A site built from β-strands and a helix poses a mixed chemical problem. Strands offer backbone groups with strict hydrogen-bonding geometry, while the side chains around them range from charged to oily, and a binder must repay the cost of stripping water from whatever it covers. Here the site belongs to a bacterial carbon monoxide dehydrogenase, possibly just one domain of it, and the binder is an antibody Fv. Every structure and outcome below is a computer prediction, untested by experiment.

Target sequence: MIGEGSIELDGAAEHIYHALLDPELLQRTIPGCRGFEDQGERRYTALMEAGVGPIKGAFKAKFSVTDVRPSEGYTLQVEGQGTPGSVFGRVTVSLASSAPQRTQLHYAYDVSVSGKIAMVGQRMLDAAAKMVAAQFFKRLHEELAAR

Starting binder: VH: QVQLVQSGAEVKKPGSSVKVSCKASGGTFSSYIIGWVRQAPGQGLEWVGSVLPKSGTANYARKFQGRVTITADKSSNIAYMELTSLRFEDTAVYYCARIPYEEIGGIIYYGGRGMDVWGQGTTVTVSS VL: QSALTQPPSASGSPGQSVTISCTGTYNDPGFFGRVSWYQQHAGKVPKLMIFEVSKRPSGVPDRFSGSKSGNTASLTVSGLQAEDEADYYCSSSDSRAIPWVFGGGTKLTVL

Computed backbone of the complex, before any changes:
Amino acid sequence: MIGEGSIELDGAAEHIYHALLDPELLQRTIPGCRGFEDQGERRYTALMEAGVGPIKGAFKAKFSVTDVRPSEGYTLQVEGQGTPGSVFGRVTVSLASSAPQRTQLHYAYDVSVSGKIAMVGQRMLDAAAKMVAAQFFKRLHEELAAR
Amino acid sequence: QVQLVQSGAEVKKPGSSVKVSCKASGGTFSSYIIGWVRQAPGQGLEWVGSVLPKSGTANYARKFQGRVTITADKSSNIAYMELTSLRFEDTAVYYCARIPYEEIGGIIYYGGRGMDVWGQGTTVTVSS
Amino acid sequence: QSALTQPPSASGSPGQSVTISCTGTYNDPGFFGRVSWYQQHAGKVPKLMIFEVSKRPSGVPDRFSGSKSGNTASLTVSGLQAEDEADYYCSSSDSRAIPWVFGGGTKLTVL
């Protein structure tokens, strides 16, 4: 499944960039995240509770950050496995200043989904991805506003 | 039905500036991105940039960065493209076009939607 | 330079099918999920024919179809008619900066 989105965030690009890579902040912003561990060398693991419709359960996720361009972007390699199925692919993130304290964030994903969770179909998977992104950025906004 | 009506043809000298307008009628800009595309005589289509009228956020093709400014006035439903330091190779027809998008939780989803309504084009001729 | 390469011309006789290719040099899989196609008759404004690889806007005949394979998107015009003679452009967006990139265009001639 392939998708992309763009959102304006309050804050300088450098501040947003560092927040997006902060493990403690990510644990609080990723929907369903129950644990988030820094494994070194820009690798992370997470325990997640997630699903689409009736297909839900626990996932073990691995993330790798590559193609780093400080305050401008990175690529996130994603691998998740659990009872509902498997998820694997990548997310690209790009940041550009739109004003001194406003940042435009653009992301794009190309993710393969298999197992029971894939049986809900592409339309349901696309809707779920958009809802997860919306929840993530809502929580990120709340975390940044709490300064 | 939304229509995009552009300002009339311009003849400009090298080194000067041009400002092309694009007015929406039969609807509003607030639900769309406004893109700008140019076409030099006998040549293909070339992306210039865009604006999101809701926020005023603009994006420009790298080739035009520093020379182009794209703005929108929500109250009048008019978008503008201004190109400065004009060169002979800037002679082209300049089109505005709208790009539908979805917004979910503040996130704009516009990638594959394309330019579904086009203005009639504005010919800009750069001549000495 | 254009990141999308199209043949400069294509031709067919009435009733035949013609396929126009659009090949990218980007290694971004999302890029080819966002391909659109535009038809432009001489002296006219461009018209959106296909978006998101294979979707048709309302009012576009189903004899226009789109597909992709690897780094190549394709526009197929079946049941070729005289009014299909036009220039055809592919386009996609760069995920990092939201600019559209156009192919160089293909002049379709109906023989």

Binder residues are marked HC (heavy chain) or LC (light chain) and numbered sequentially along each chain, not by an antibody convention. Each candidate is made from, and compared with, the best design so far, called the parent.

The first candidate combines Y to F at HC position 109, in CDR-H3, with S to Y at LC position 93 and R to M at LC position 96, both in CDR-L3. The starting design has no reliable placement on the target, so the old residues have no assignable partners. On evaluation, this binder is predicted to bind more weakly than the parent. Its placement is also uncertain, leaving no contacts to explain the decline, and the starting design stays.

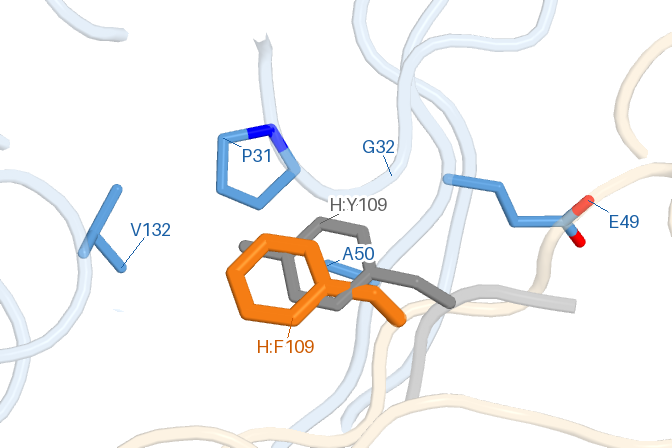
Y to F at HC position 109, with the old binder laid onto the new pose near target P31, E49 and V132; in the close-ups, old side chains are gray, new ones orange and target residues blue. The close-ups each come from a single predicted structure, whose polar contacts are dashed; the text counts only contacts that most of the models share.

The next substitution is I to F at HC position 104, in CDR-H3, where the isoleucine likewise has no known partners. This variant is expected to bind the target better. The binder now takes a defined position, with HC F104 lying against target K130, M131 and A134 on the helix. A broad aromatic ring probably covers this patch, including the hydrocarbon stem of the lysine, better than isoleucine can. The candidate becomes the parent.

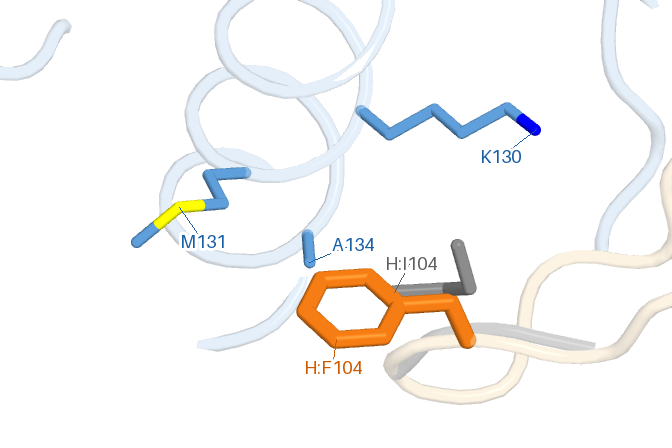
I to F at HC position 104, with target K130, M131 and A134.

Three HC substitutions follow together: T to E at position 57 in CDR-H2, and G to P at position 106 and Y to F at position 109 in CDR-H3. HC T57 grazes target E8 and Q104, and HC G106 grazes target S6 and I7. HC Y109 rests on target E4, G5 and K130 and hydrogen-bonds to target Y107. Predicted binding under this combination is severely impaired. The binder loses its defined position. Glutamate may repel target E8, proline may distort the loop, and phenylalanine lacks the tyrosine hydroxyl, but these effects cannot be separated. None is kept.

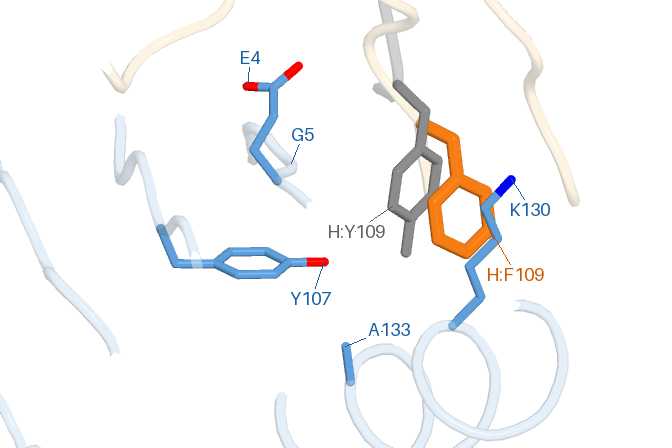
Y to F at HC position 109, with the variant laid onto the parent's pose beside target E4, G5, Y107 and K130.

Another CDR-H3 candidate carries Y to F at HC position 110, where the tyrosine hydrogen-bonds to target H106. The variant shows better binding in the model. HC F110 gives up that bond and settles against target S6. A hydroxyl at an interface must compensate for the water it loses, and this one may not have done so, whereas the ring alone can still pack. HC F110 joins HC F104 in the parent.

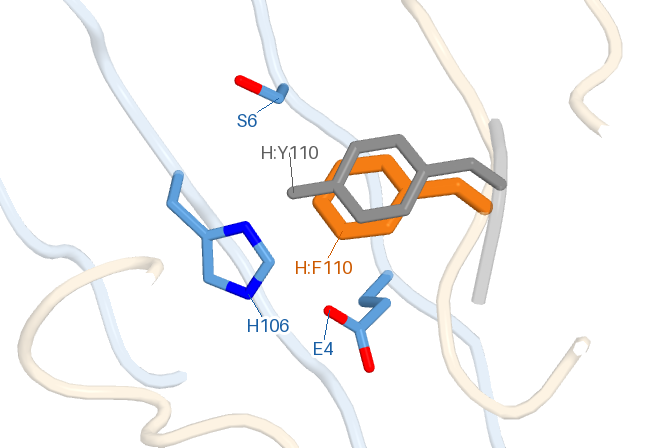
Y to F at HC position 110, with target E4, S6 and H106.

At HC position 105, also in CDR-H3, the substitution is G to P. The glycine makes only glancing contact with target I7 and A134. This binder is computed to bind far more weakly than the parent. No dependable arrangement of the complex remains. Glycine permits backbone angles that proline forbids, so the loop may need that freedom to fit between strand and helix. The glycine stays.

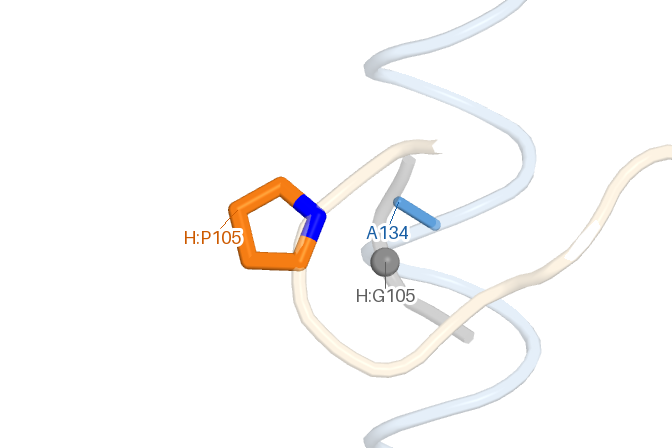
G to P at HC position 105, with the variant laid onto the parent's pose near target A134.

The following candidate has I to N at HC position 108. Here the CDR-H3 backbone hydrogen-bonds to the backbone of target S6, as neighboring strands do in a sheet. The prediction is that this variant binds the target much worse. It can no longer be placed with confidence. Asparagine has the same backbone groups, so the effect is presumably indirect: β-branched isoleucine favors an extended chain, and asparagine does so much less. The substitution is dropped.

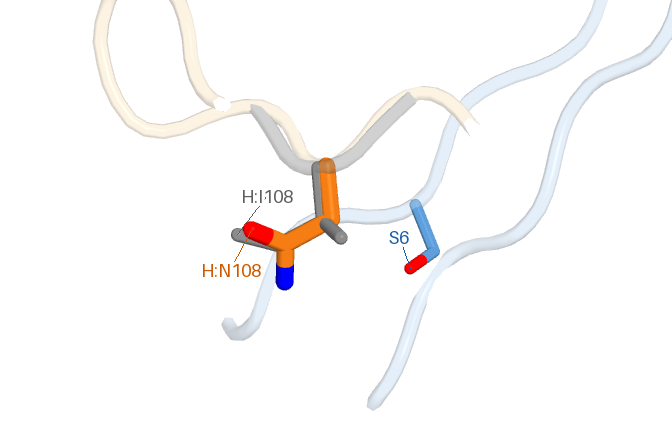
I to N at HC position 108, with target S6.

Returning to HC position 110, the substitution F to N replaces the ring that lies against target S6. Modelled binding is greatly impaired. The complex has no settled geometry. Since tyrosine and phenylalanine both support a defined complex, the position appears to need a ring's bulk or flat surface, which a small amide cannot supply. The parent keeps phenylalanine.

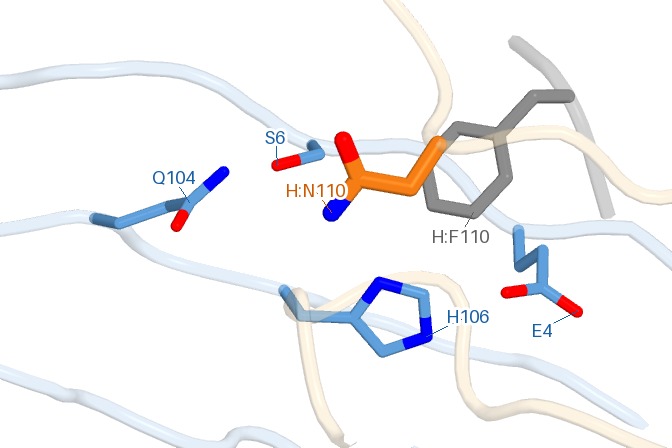
F to N at HC position 110, with the variant laid onto the parent's pose beside target E4, S6, Q104 and H106.

Next comes I to H at HC position 108, the residue whose backbone pairs with target S6. This variant shows far poorer predicted binding. Again the binder finds no reliable position. Histidine and asparagine differ in size, but both are polar and lack a β-branch, which suggests that isoleucine's shape or hydrophobicity holds the loop ready for pairing. Isoleucine is retained.

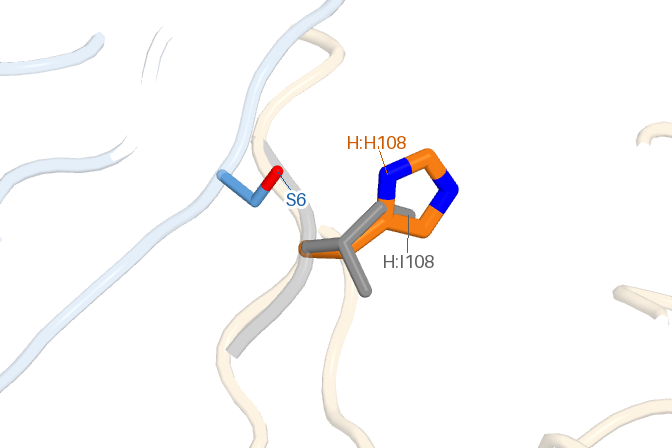
I to H at HC position 108, with target S6.

In CDR-H2, a candidate carries T to R at HC position 57. In the current parent, the threonine both touches and hydrogen-bonds to target E8. On evaluation, this binder is expected to bind far more weakly than the parent. Its placement becomes uncertain, although arginine could in principle form a salt bridge with the glutamate. The long side chain may not fit where compact threonine does, and opposite charges help only when geometry lets them meet. Threonine stays.

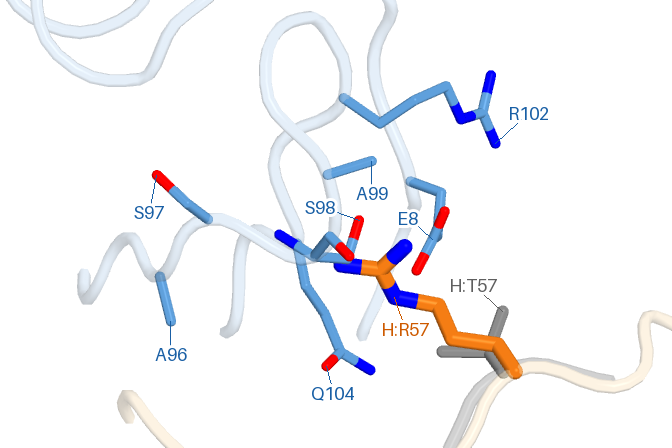
T to R at HC position 57, with the variant laid onto the parent's pose near target E8, R102 and Q104.

The substitution I to Y at HC position 107 alters a CDR-H3 side chain nestled among target G5, I7 and Y107 on the strands and target A133, A134 and F137 on the helix. This variant is predicted to bind the target much worse. The defined complex disappears. The largely nonpolar groove between strands and helix probably fits isoleucine closely, with no room for a long, rigid ring and its hydroxyl. The parent is unchanged.

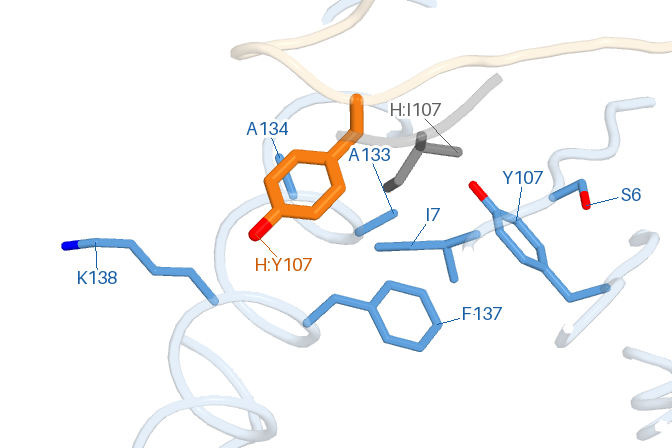
I to Y at HC position 107, with the variant laid onto the parent's pose among target I7, Y107, A133, A134 and F137.

Another CDR-H2 candidate has N to Q at HC position 59, where asparagine hydrogen-bonds to target Q104. Computed binding under this substitution is impaired. HC Q59 merely brushes target Q104, and HC I107 loses contact with target A134. The extra methylene likely moves the amide out of register and may nudge the whole binder. Asparagine is kept.

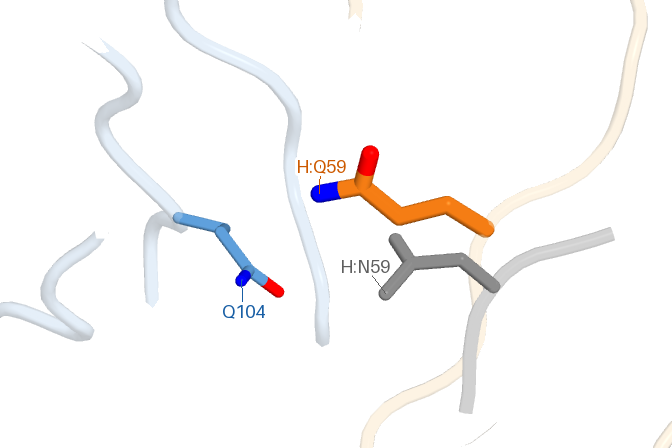
N to Q at HC position 59, with target Q104.

Back in CDR-H3, G to P at HC position 111 replaces a glycine in faint contact with target E4. The variant shows poorer binding in the model. The proline has no lasting contact with the target, although neighboring HC F110 now reaches target E4. The contacts do not clearly explain the decline; a constrained loop backbone is one possibility. It is not carried forward.

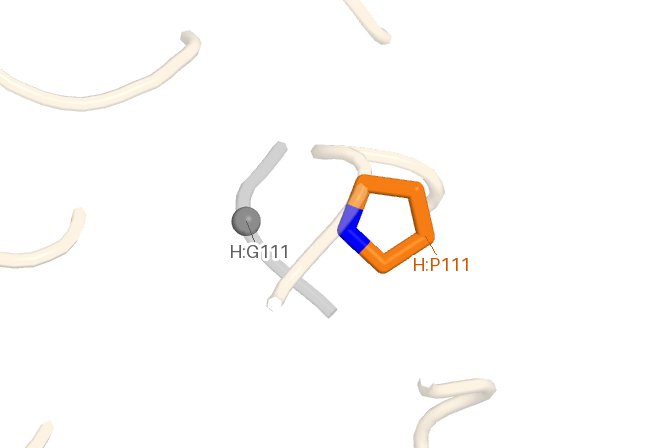
G to P at HC position 111, with the old binder laid onto the new pose and no target residue close enough to draw.

One candidate joins three LC substitutions: G to N at position 33 in CDR-L1, and S to N at position 95 and A to P at position 97 in CDR-L3. LC G33 has no persistent target partner, the backbone of LC S95 hydrogen-bonds to target S94, and LC A97 lightly touches that same serine. This binder is predicted to bind far more weakly than the parent. No trustworthy placement emerges. The changes may reshape CDR-L3 where it meets the strand, but no single one can be blamed. The set is discarded.

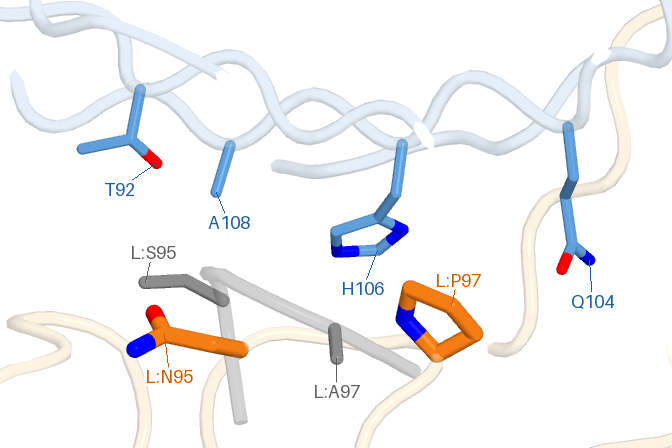
S to N at LC position 95 and A to P at LC position 97, with target T92, Q104, H106 and A108.

The substitution G to L at HC position 106 replaces the glycine that skims target S6 and I7. The expectation is that this variant binds the target much worse. The binder no longer settles in one place. Together with the earlier combination containing proline here, this suggests that the loop needs glycine's flexibility or lack of bulk, though only leucine is tested alone. Glycine remains.

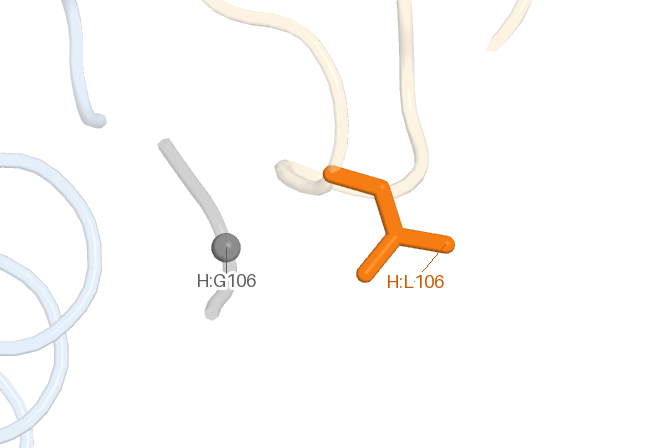
G to L at HC position 106, with the variant laid onto the parent's pose and no target residue close enough to draw.

With Y to H at HC position 109, the residue replaced is the tyrosine that covers target E4, G5 and K130 and hydrogen-bonds to target Y107. Predicted binding is roughly preserved. HC H109 still leans on target K130 and now hydrogen-bonds to the backbone of target E4, while HC N59 loses its bond to target Q104. One polar aromatic ring can apparently stand in for another by finding a different partner. With no clear gain, the parent keeps tyrosine.

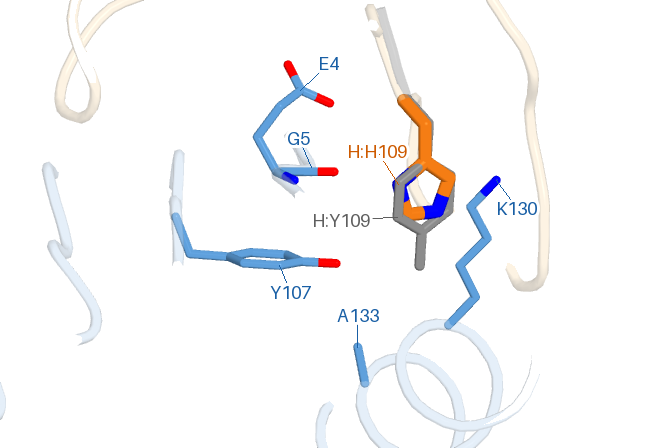
Y to H at HC position 109, with target E4, G5, Y107 and K130.

A CDR-L1 candidate combines P to V at LC position 29, F to L at LC position 32 and G to N at LC position 33. The proline and glycine have no regular target contacts, and the phenylalanine only grazes target I2 and R90. This variant shows far better predicted binding. The binder shifts on the target: LC L32 packs against target I2 and E4, LC N33 meets target I2, and LC V29 still has no steady partner. LC S95 gains hydrogen bonds with target E4, one through its own backbone and one to the target's.

The shift has apparent costs. LC D94 comes near the like charge of target E4, and HC N59, HC I107 and HC F110 lose their respective contacts with target Q104, A134 and S6. A reshaped CDR-L1 probably outweighs these by seating the light chain against the start of the target's first strand. No single substitution can take the credit, and LC N33 also occurs in the discarded LC set. All three are carried forward.

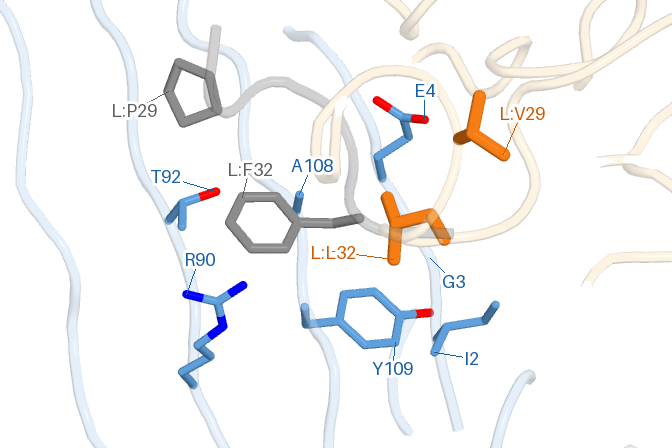
F to L at LC position 32 and P to V at LC position 29, with target I2, G3, E4, R90 and A108.

This candidate is the best overall, carrying HC F104 and F110 with LC V29, L32 and N33. It is predicted to bind far better than the starting design, through a confidently modelled interface.

Final binder: VH: QVQLVQSGAEVKKPGSSVKVSCKASGGTFSSYIIGWVRQAPGQGLEWVGSVLPKSGTANYARKFQGRVTITADKSSNIAYMELTSLRFEDTAVYYCARIPYEEFGGIIYFGGRGMDVWGQGTTVTVSS VL: QSALTQPPSASGSPGQSVTISCTGTYNDVGFLNRVSWYQQHAGKVPKLMIFEVSKRPSGVPDRFSGSKSGNTASLTVSGLQAEDEADYYCSSSDSRAIPWVFGGGTKLTVL

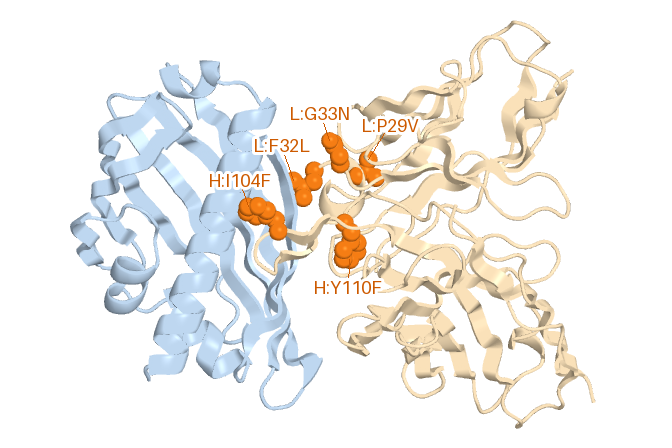
The whole final complex, with the target pale blue, the binder pale orange and the side chains that differ from the start as orange spheres.

For this target, the predictions favor a CDR-H3 that pairs with the first strand while covering the adjacent helix. That calls for a nonpolar ring at HC 104 against target K130, M131 and A134, a compact aliphatic residue at HC 107 in the groove, and a strand-forming residue at HC 108 opposite target S6. HC 109 suits tyrosine or histidine, HC 110 suits phenylalanine, and HC 105, 106 and 111 are best left as glycine. Short polar side chains are favored at HC 57, which hydrogen-bonds to target E8, and at HC 59, although its own bond proves dispensable.

On the light chain, the favored design uses V29, L32 and N33 as a set, with the latter two against target I2, and keeps S95 bonded to target E4. Other modelled contacts, not tested individually, complete the interface: salt bridges from HC E102 to target K130 and from LC R34 to target E4, a hydrogen bond from LC Y26 to target R90, and packing of LC F31 on target A108 and LC R96 on target H106. The predictions disfavor proline or bulk in place of the tested CDR-H3 glycines, tyrosine in the groove, polar replacements at HC 108, loss of the ring at HC 110, and longer side chains at HC 57 and 59, even when their chemistry looks complementary.